# Mutations in a Minibinder Against an SRPBCC Family Protein

The target is an SRPBCC family protein from Actinomycetota.

Target sequence: MMLVRDFIEVPVPLETAVGAVSDPGFWGHALDPELEPGAHVLLARFGIQGLCGHPSEPVHLRVGVPTHQPRGTIIDVQWRSGAGSGADPVMQADVTLSALGSRLVHLEFNGCYCGPGVLSAAPADRMMQHRVLEYAVRMILMRMARGLTVTPTEVLG

Starting minibinder: MIKIISAGVITDYEEGKQNVYYLVRLDDGNRFIRVAVKNLDGLESDDKVVERLKPRVIKYVEKRLQ

Folding the sequences together gives this model.
């Protein structure tokens, strides 16, 4: 089990950000972080799987109803195994939106990665495994931040 | 030739509705289209529905690019 916490500040009003995360298209955008060439190979080498989209291995998210608290809006998100819909999540995270000002939002990610690669990683790679997870989460977080400014998804009828 | 380079499934936790998302790279290699099929009943496994819908997505993008 690996814990990861990261955040980014996004120059949008809170109500705009809450509206965005309530749109299913936002989460589709977040599934598809822009990775550098060879990044998929790096993730696989260190046993980080199921977080980033792939043509032959889609990402599976379960997204909870946003919970509105005095300190912010919290969305429970689960990355699930592509092999089975009933399997334990490979990552469970809280995505939190809170106001830092009238036009500035704190977007925070608190995740627990529990994918099978954590148990099977070579001992020499353990420190690097956590850094690779942090890299993947940073990329997902950056995609979410861009999605708060709205990127339309074309919907098939 | 267009190519699906990423796919994902989003399940609405409260209603159980399944949404399938695709990232499609266009023929010039520099442009991308995001396509979704929304409000599926979730009766198929995630992997099966992703594979079943790929031809529809490709056909849609090809027609759009005529």
């Amino acid at each position: 089990m690996m814990l990861v916490r990261d955040f980014i500040e996004v120059p949008v009003p809170l109500e705009t950000a809450v509206g965005a995360v309530s749109d299913p298209g936002f989460w589709g955008h977040a599934l598809d972080p822009e990775l550098e060439p060879g990044a998929h190979v790096l993730l696989a080498r260190f046993g980080i799987q199921g977080l980033c989209g792939h043509p032959s291995e889609p990402v599976h998210l379960r997204v909870g109803v946003p919970t509105h608290q005095p300190r912010g809006t919290i969305i429970d998100v689960q990355w699930r195994s592509g092999a089975g819909s009933g399997a334990d999540p490979v990552m469970q995270a809280d995505v939190t939106l809170s106001a830092l000002g009238s036009r500035l939002v704190h977007l925070e990610f608190n995740g627990c990665y529990c994918g099978p690669g954590v148990l099977s990683a070579a001992p020499a790679d353990r420190m690097m495994q956590h850094r690779v997870l942090e890299y993947a989460v940073r990329m997902i977080l950056m995609r979410m931040a861009r999605g708060l400014t709205v990127t339309p998804t074309e919907v098939l009828g | 030739m267009i190519k699906i380079i990423s796919a994902g499934v989003i399940t609405d936790y409260e209603e159980g509705k399944q949404n399938v998302y695709y990232l499609v790279r266009l023929d010039d290699g520099n442009r991308f289209i995001r396509v979704a099929v929304k409000n599926l009943d979730g009766l198929e496994s995630d992997d099966k529905v992703v594979e079943r819908l790929k031809p529809r997505v490709i056909k849609y993008v090809e027609k759009r690019l005529q």

All structures and binding effects here are computational predictions, with no experimental measurement behind them.

## Arg34Lys + Val57Leu

The Arg34Lys + Val57Leu mutant comes out far behind the starting design in the prediction. Arg34, on the binder's third strand, originally forms a salt bridge with target Asp32 and hydrogen-bonds to His29, while Val57, in the binder's helix, only grazes target Leu156. Lysine keeps the charge but lacks arginine's broad hydrogen-bonding group, and leucine needs more room than valine. The mutant has no reliable bound pose, and either change could be responsible.

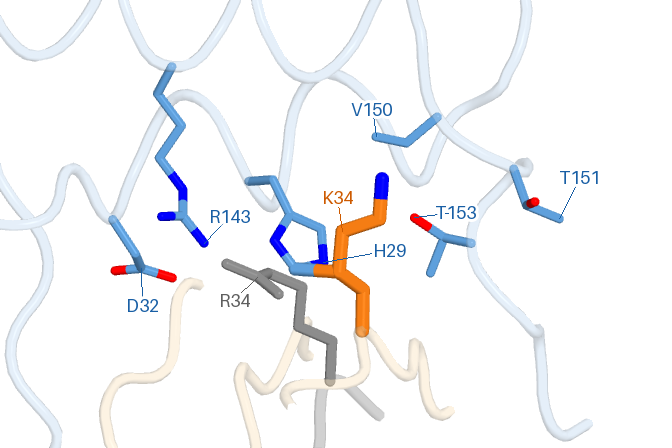
Arg34Lys near target His29, Asp32 and Thr153, with the old side chain gray, the new one orange and target residues blue. These views use one predicted model apiece and draw its polar contacts as dashes; the discussion ignores those that don't recur across predictions.

## Ala7Phe + Ile10Asn

Ala7Phe + Ile10Asn also falls far behind in the prediction. Both positions lie on the binder's first strand, where Ala7 makes a backbone hydrogen bond with target Val59 and Ile10 nestles against Trp27, Leu31, Leu61 and Val63. A polar amide is probably ill suited to that hydrophobic patch, though the added phenyl ring could also interfere. No dependable complex emerges to distinguish these possibilities.

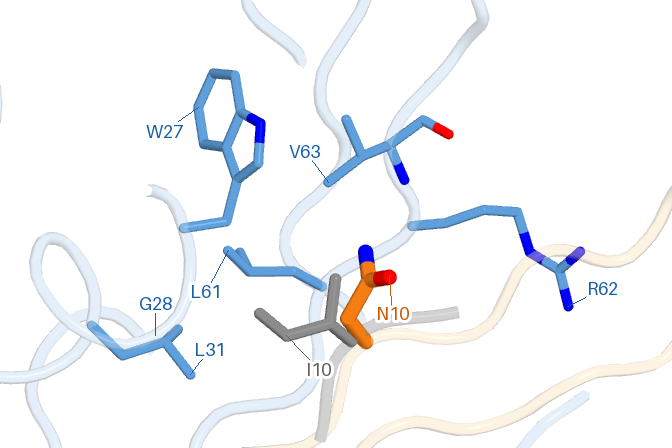
Ile10Asn, with the mutant laid onto the earlier pose, beside target Trp27, Leu31, Leu61 and Val63.

## Val37Met

On its own, Val37Met puts the design far behind in the prediction. Valine on the binder's third strand rests against target Leu156, whereas the methionine mutant cannot be placed with confidence. Both residues are hydrophobic, so shape may be the issue: valine is compact and favors strands, while methionine is long and flexible.

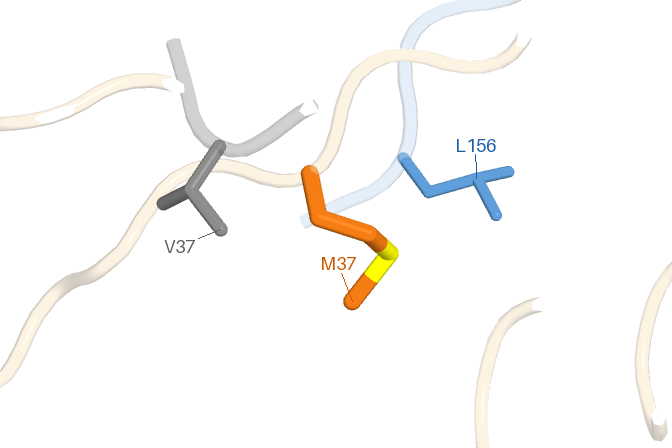
Val37Met beside target Leu156.

## Ala36Leu + Tyr60His

With Ala36Leu + Tyr60His, the mutant comes out ahead in the prediction. Leucine retains the third strand's backbone hydrogen bonds to target Glu154 and Leu156 and reaches Pro24, which alanine did not. In the binder's helix, histidine takes over tyrosine's hydrogen bond to target Glu154 and its contact with Leu156.

Binder Asn19 also meets target Pro24, and binder Tyr21 trades a hydrogen bond to that proline's backbone for one to Asp32. Better coverage of the proline is a plausible benefit, but neither mutation is tested alone. The pair is carried forward in the working design.

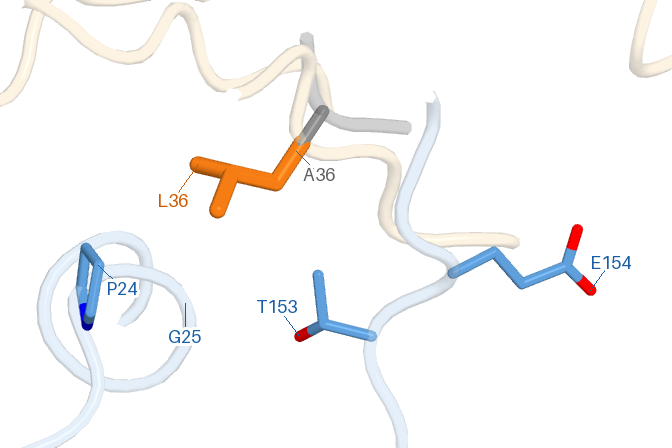
Ala36Leu near target Pro24, Gly25, Thr153 and Glu154.

## Ser6Thr + Arg34Met

The prediction leaves Ser6Thr + Arg34Met far behind the working design, with its binding mode unresolved. Binder Ser6 had only glancing contact with target Leu31 and Gly53, whereas Arg34 paired with Asp32 and lay against Thr151 and Thr153. Methionine offers a long side chain but no salt bridge. That seems the likelier liability, although threonine's extra methyl group may contribute.

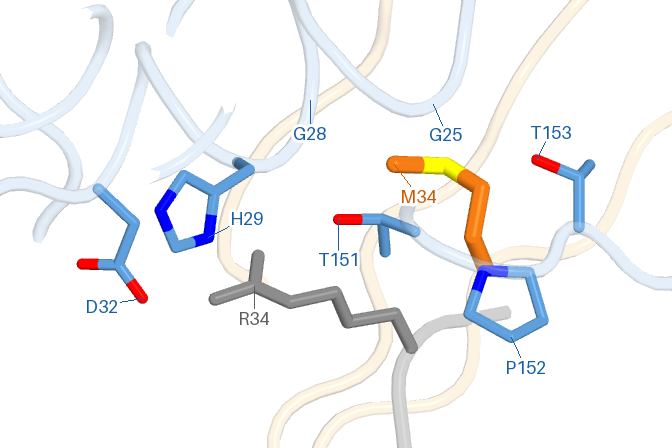
Arg34Met among target His29, Asp32, Thr151 and Thr153.

## Thr11Glu

Thr11Glu comes out far ahead in the prediction. Threonine on the binder's first strand contributed backbone hydrogen bonds to target Leu61 and Val63. Glutamate keeps these, lies along target His60 and Arg62, hydrogen-bonds to the histidine and forms a salt bridge with the arginine.

Neighboring side chains on a strand point in opposite directions, so the target can present hydrophobic Leu61 on one face and these polar residues on the other. Glutamate appears to have the reach and charge for the polar face, and it joins the working design.

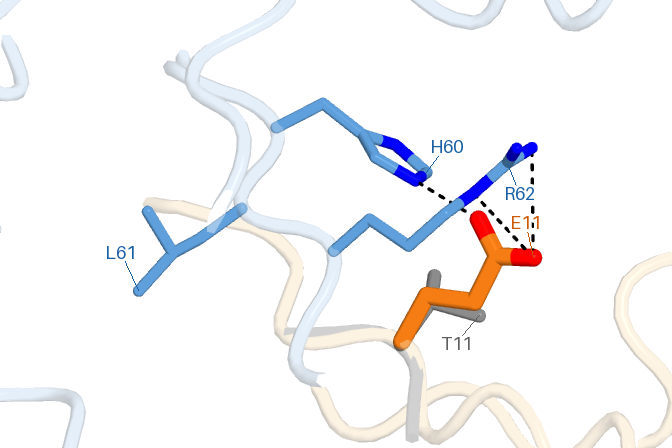
Thr11Glu alongside target His60, Leu61 and Arg62.

## Glu11Tyr + Val35His

Combining Glu11Tyr + Val35His sends the mutant far behind in the prediction, and no convincing pose is found. Tyrosine cannot replace glutamate's charge pairing with target Arg62. On the binder's third strand, histidine puts a polar ring where valine touched hydrophobic target Leu156. Each change plausibly spoils a chemical match, and their effects cannot be separated.

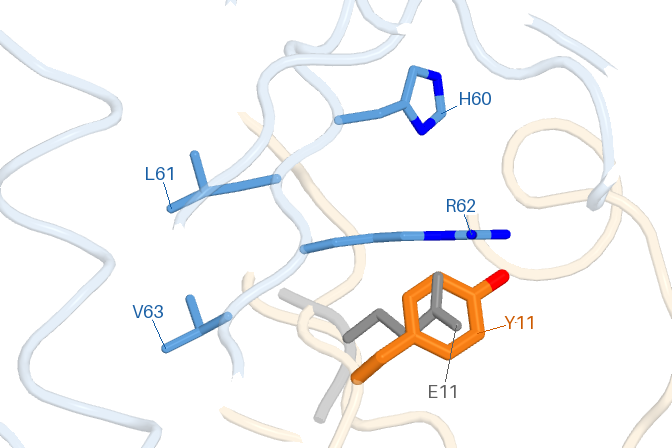
Glu11Tyr near target His60, Leu61, Arg62 and Val63.

## Glu11Asp + Arg34Tyr

Glu11Asp + Arg34Tyr likewise ends up far behind in the prediction. Aspartate holds its charge closer to the backbone than glutamate, perhaps too close to reach target His60 and Arg62 well. Tyrosine removes the positive partner of target Asp32. Both strands thus risk losing a salt bridge, though the pose is too uncertain to show what survives.

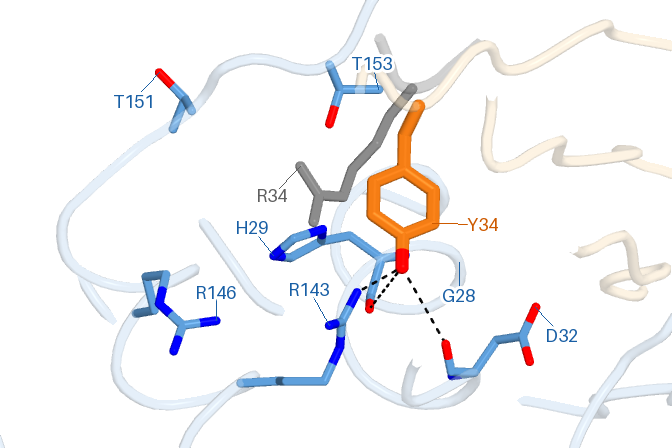
Arg34Tyr near target His29, Asp32, Arg143 and Arg146.

## Arg34His

The single mutation Arg34His comes out behind in the prediction. Histidine preserves the contacts with target His29 and Thr153 and the backbone hydrogen bond to Glu154. The salt bridge to target Asp32 disappears, as does binder Tyr21's hydrogen bond to the same residue. Arginine had sat close to the like-charged target Arg146, but its pairing with Asp32 apparently outweighs any repulsion.

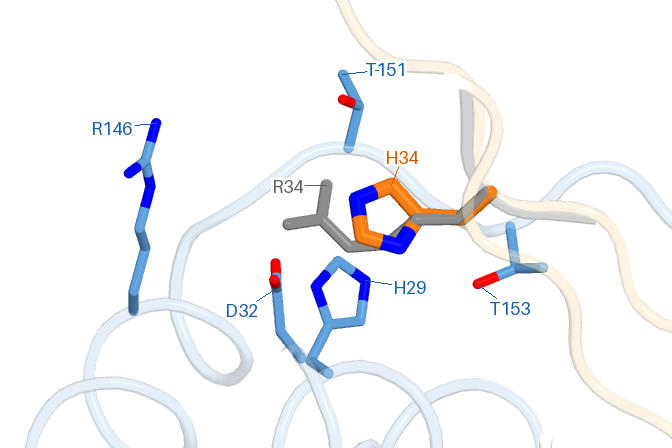
Arg34His near target His29, Asp32, Arg146 and Thr153.

## Val9Tyr

Val9Tyr finishes far behind the working design in the prediction. Like valine, tyrosine on the binder's first strand makes backbone hydrogen bonds with target Val59 and Leu61 and touches His60. The losses are nearby: binder Glu11 no longer pairs with target Arg62, and binder Asp46 no longer leans against target His60. The large ring may unsettle the polar contacts around it.

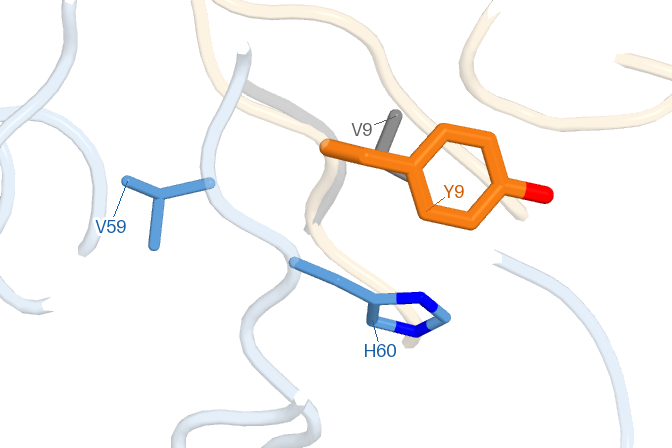
Val9Tyr beside target Val59 and His60.

## Gly8Asn + Tyr13Val

The Gly8Asn + Tyr13Val mutant moves ahead in the prediction. On the binder's first strand, asparagine settles against target Leu31, which glycine merely brushed. In the following loop, tyrosine lay against target Gly64, while the smaller valine contacts the stretch from Arg62 to Val65 and keeps the backbone hydrogen bond to Val63.

Binder Glu11 gains a salt bridge to target Arg80, although binder Ser6 and Lys54 lose hydrogen bonds to the target backbone. A closer fit along this edge may explain the advantage, which belongs to the pair. Both mutations enter the working design.

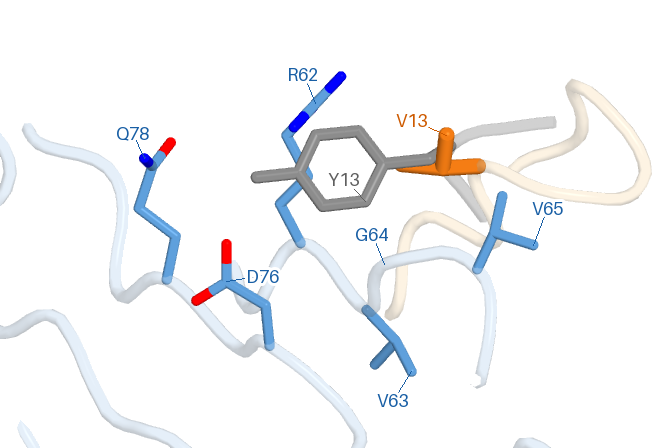
Tyr13Val near target Arg62, Val63, Gly64 and Val65.

## Glu11Asp + Gln18Asn

Shortening two side chains with Glu11Asp + Gln18Asn leaves the mutant far behind in the prediction. Aspartate keeps the backbone pairing and still touches target Arg62, but the salt bridges to Arg62 and Arg80 and the hydrogen bond to His60 are gone. Binder residue 18, on the second strand, loses only a marginal contact with target His60. The contacts suggest that charge at position 11 needs sufficient reach, though aspartate is not tested alone.

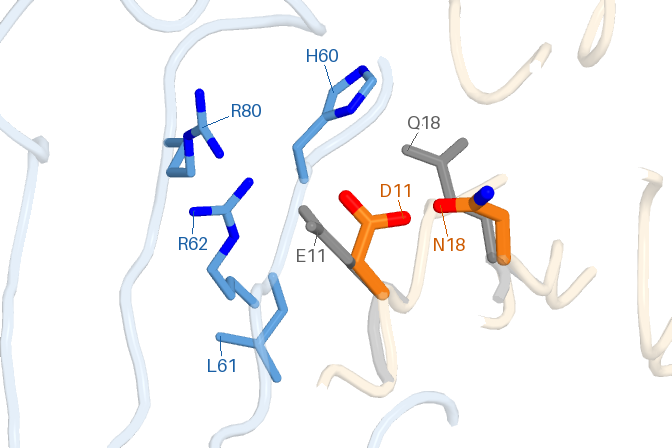
Glu11Asp + Gln18Asn near target His60, Arg62 and Arg80.

## Asn19Arg

In the prediction, Asn19Arg comes out far behind. Either residue on the binder's second strand touches target Pro24, so the added charge finds no new partner. Elsewhere, binder Glu11 loses target Arg80 and binder Val13 loses Val65, while binder Asn8 gains contact with Val59. These scattered shifts do not clearly explain so large a setback.

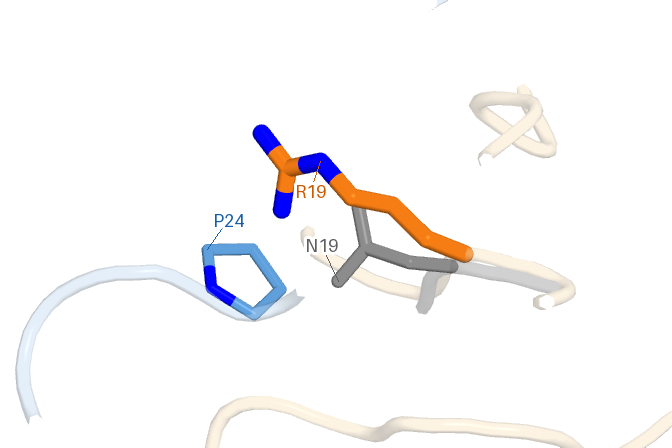
Asn19Arg beside target Pro24.

## Asn8Tyr

Asn8Tyr lands behind the working design in the prediction. Where asparagine rested against target Leu31, tyrosine hydrogen-bonds to the backbones of Leu31 and Gly53 and touches Pro33, Cys52, Gly53 and Val59. However, binder Ile10 loses target Gly28, binder Glu11 loses Arg80, and binder Arg34 approaches the like-charged Arg143. The ring may win its local contacts at the expense of the wider fit.

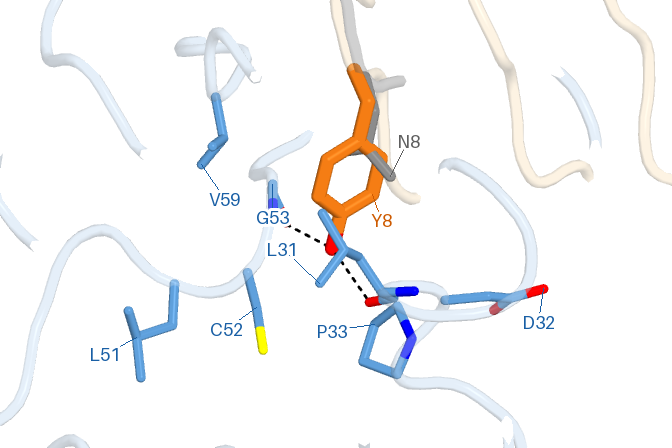
Asn8Tyr among target Leu31, Pro33, Cys52, Gly53 and Val59.

## Ile10Val + Glu11Thr

With Ile10Val + Glu11Thr, the design drops far behind in the prediction. Isoleucine lay against target Pro24, Trp27 and Gly28, but valine only skims Leu61. Threonine makes no persistent target contact, giving up even the backbone hydrogen bonds. The binder's first strand appears to have come partly away. The earlier advantage of glutamate over threonine implicates position 11, while valine's share remains unknown.

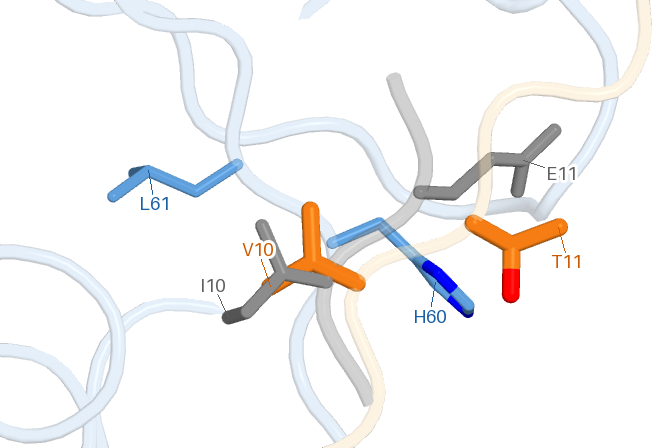
Ile10Val + Glu11Thr near target His60 and Leu61, with the old binder laid onto the new pose.

## Asp12Pro

The Asp12Pro mutant comes out behind in the prediction. Both residues, at the end of the binder's first strand, make only faint contact with target Val63. Proline restricts the backbone and lacks an amide hydrogen, which could disturb its neighbors. In keeping with that idea, binder Glu11 loses target Arg80 and binder Val13 loses Val65.

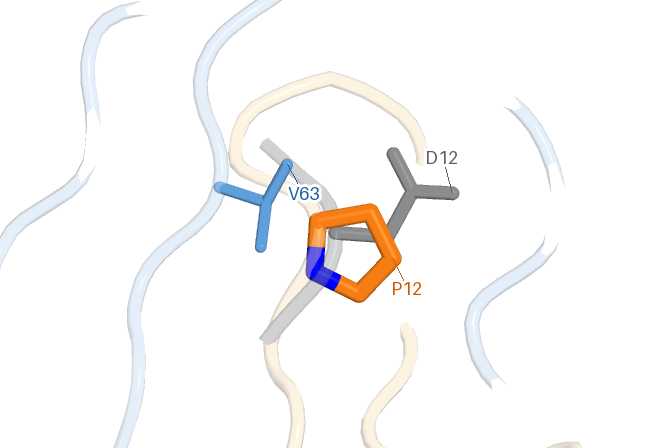
Asp12Pro beside target Val63.

## Ile10Phe + Glu14Gln

Ile10Phe + Glu14Gln falls far behind in the prediction. Phenylalanine keeps target Pro24 and Gly28 but exchanges Trp27 for Leu61, while glutamine in the binder's loop touches target Val65 as glutamate did. Binder Asn19 loses target Pro24, and binder Arg34 loses His29. The rigid ring may fit this patch less well than isoleucine, though the charge removed at position 14 could also matter.

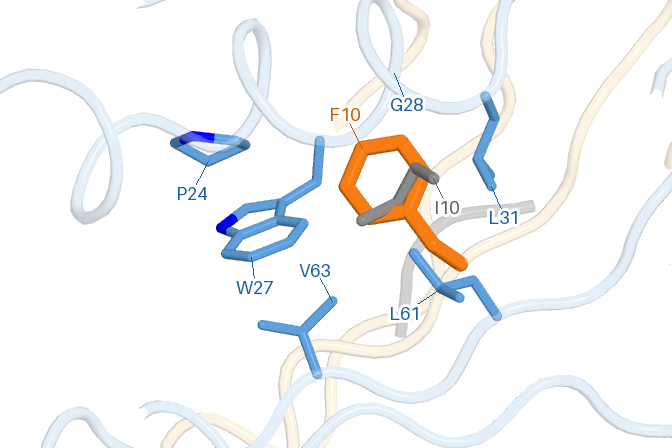
Ile10Phe among target Pro24, Trp27, Gly28 and Leu61.

## Glu11Asn + Asp47Leu

The prediction places Glu11Asn + Asp47Leu far behind. Short, neutral asparagine retains the backbone pairing with target Leu61 and Val63 but none of glutamate's side-chain contacts with His60, Arg62 and Arg80. Leucine in the binder's helix makes fuller contact with target Pro58 than aspartate did. Any benefit there probably fails to offset the lost polar interactions.

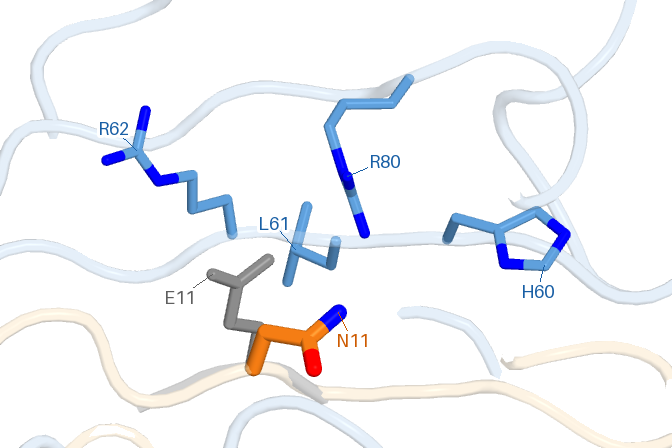
Glu11Asn near target His60, Arg62 and Arg80.

## Tyr21Phe + Asp46Lys

Tyr21Phe + Asp46Lys comes out far behind in the prediction. On the binder's second strand, phenylalanine still covers target Gly28 and His29 but, lacking the hydroxyl, loses Asp32. In the helix, lysine gives up aspartate's hydrogen bond to target His60 and brings a positive charge toward a face that already bears arginines. Either change could account for the result.

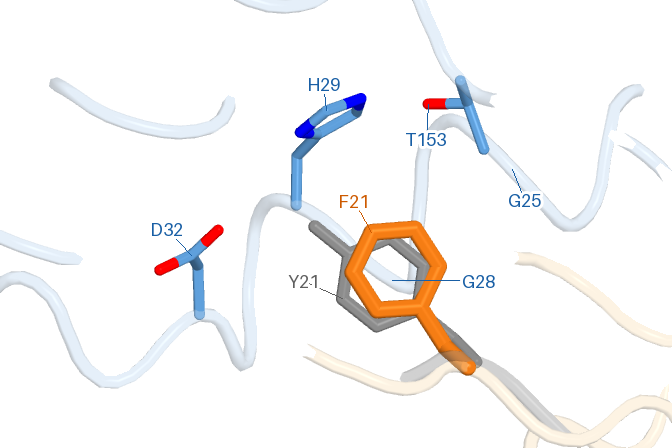
Tyr21Phe near target Gly28, His29 and Asp32.

## What the target asks of a binder

The best design overall carries Gly8Asn + Thr11Glu + Tyr13Val + Ala36Leu + Tyr60His. It comes out far ahead of the starting design in the prediction, with a confidently modelled interface.

Final minibinder: MIKIISANVIEDVEEGKQNVYYLVRLDDGNRFIRVLVKNLDGLESDDKVVERLKPRVIKHVEKRLQ

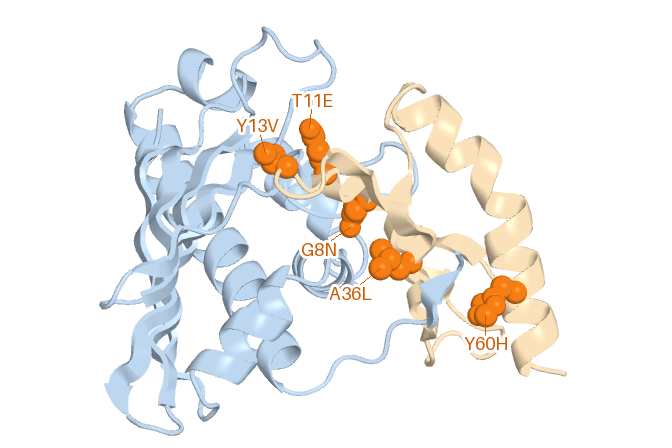
The whole final complex, with the target pale blue, the binder pale orange and side chains that differ from the start as orange spheres.

The predictions favor a binder that pairs backbones along two target segments, its first strand with Val59 to Val63 and its third with Glu154 to Leu156. The clearest side-chain preference is glutamate at binder position 11, long enough to reach target His60, Arg62 and Arg80. Arginine is favored at position 34, opposite target Asp32. Binder Tyr21 and Asp46 add hydrogen bonds to target Asp32 and His60 respectively, though neither is tested alone.

Modestly sized hydrophobic residues suit much of the remainder: valine at binder positions 9 and 37 and, on evidence from paired mutations, isoleucine at 10, valine at 13 and 35, and leucine at 36. Asparagine is preferred to tyrosine at position 8, and the binder's own His60 maintains the helix's hydrogen bond to target Glu154.

The predictions argue against shortening or neutralizing binder Glu11, replacing Arg34, or introducing aromatic bulk at positions 8 to 10. They also disfavor proline at 12, arginine at 19 and methionine at 37. A new local contact seems worthwhile only when the strand pairing and the polar interactions around it stay intact.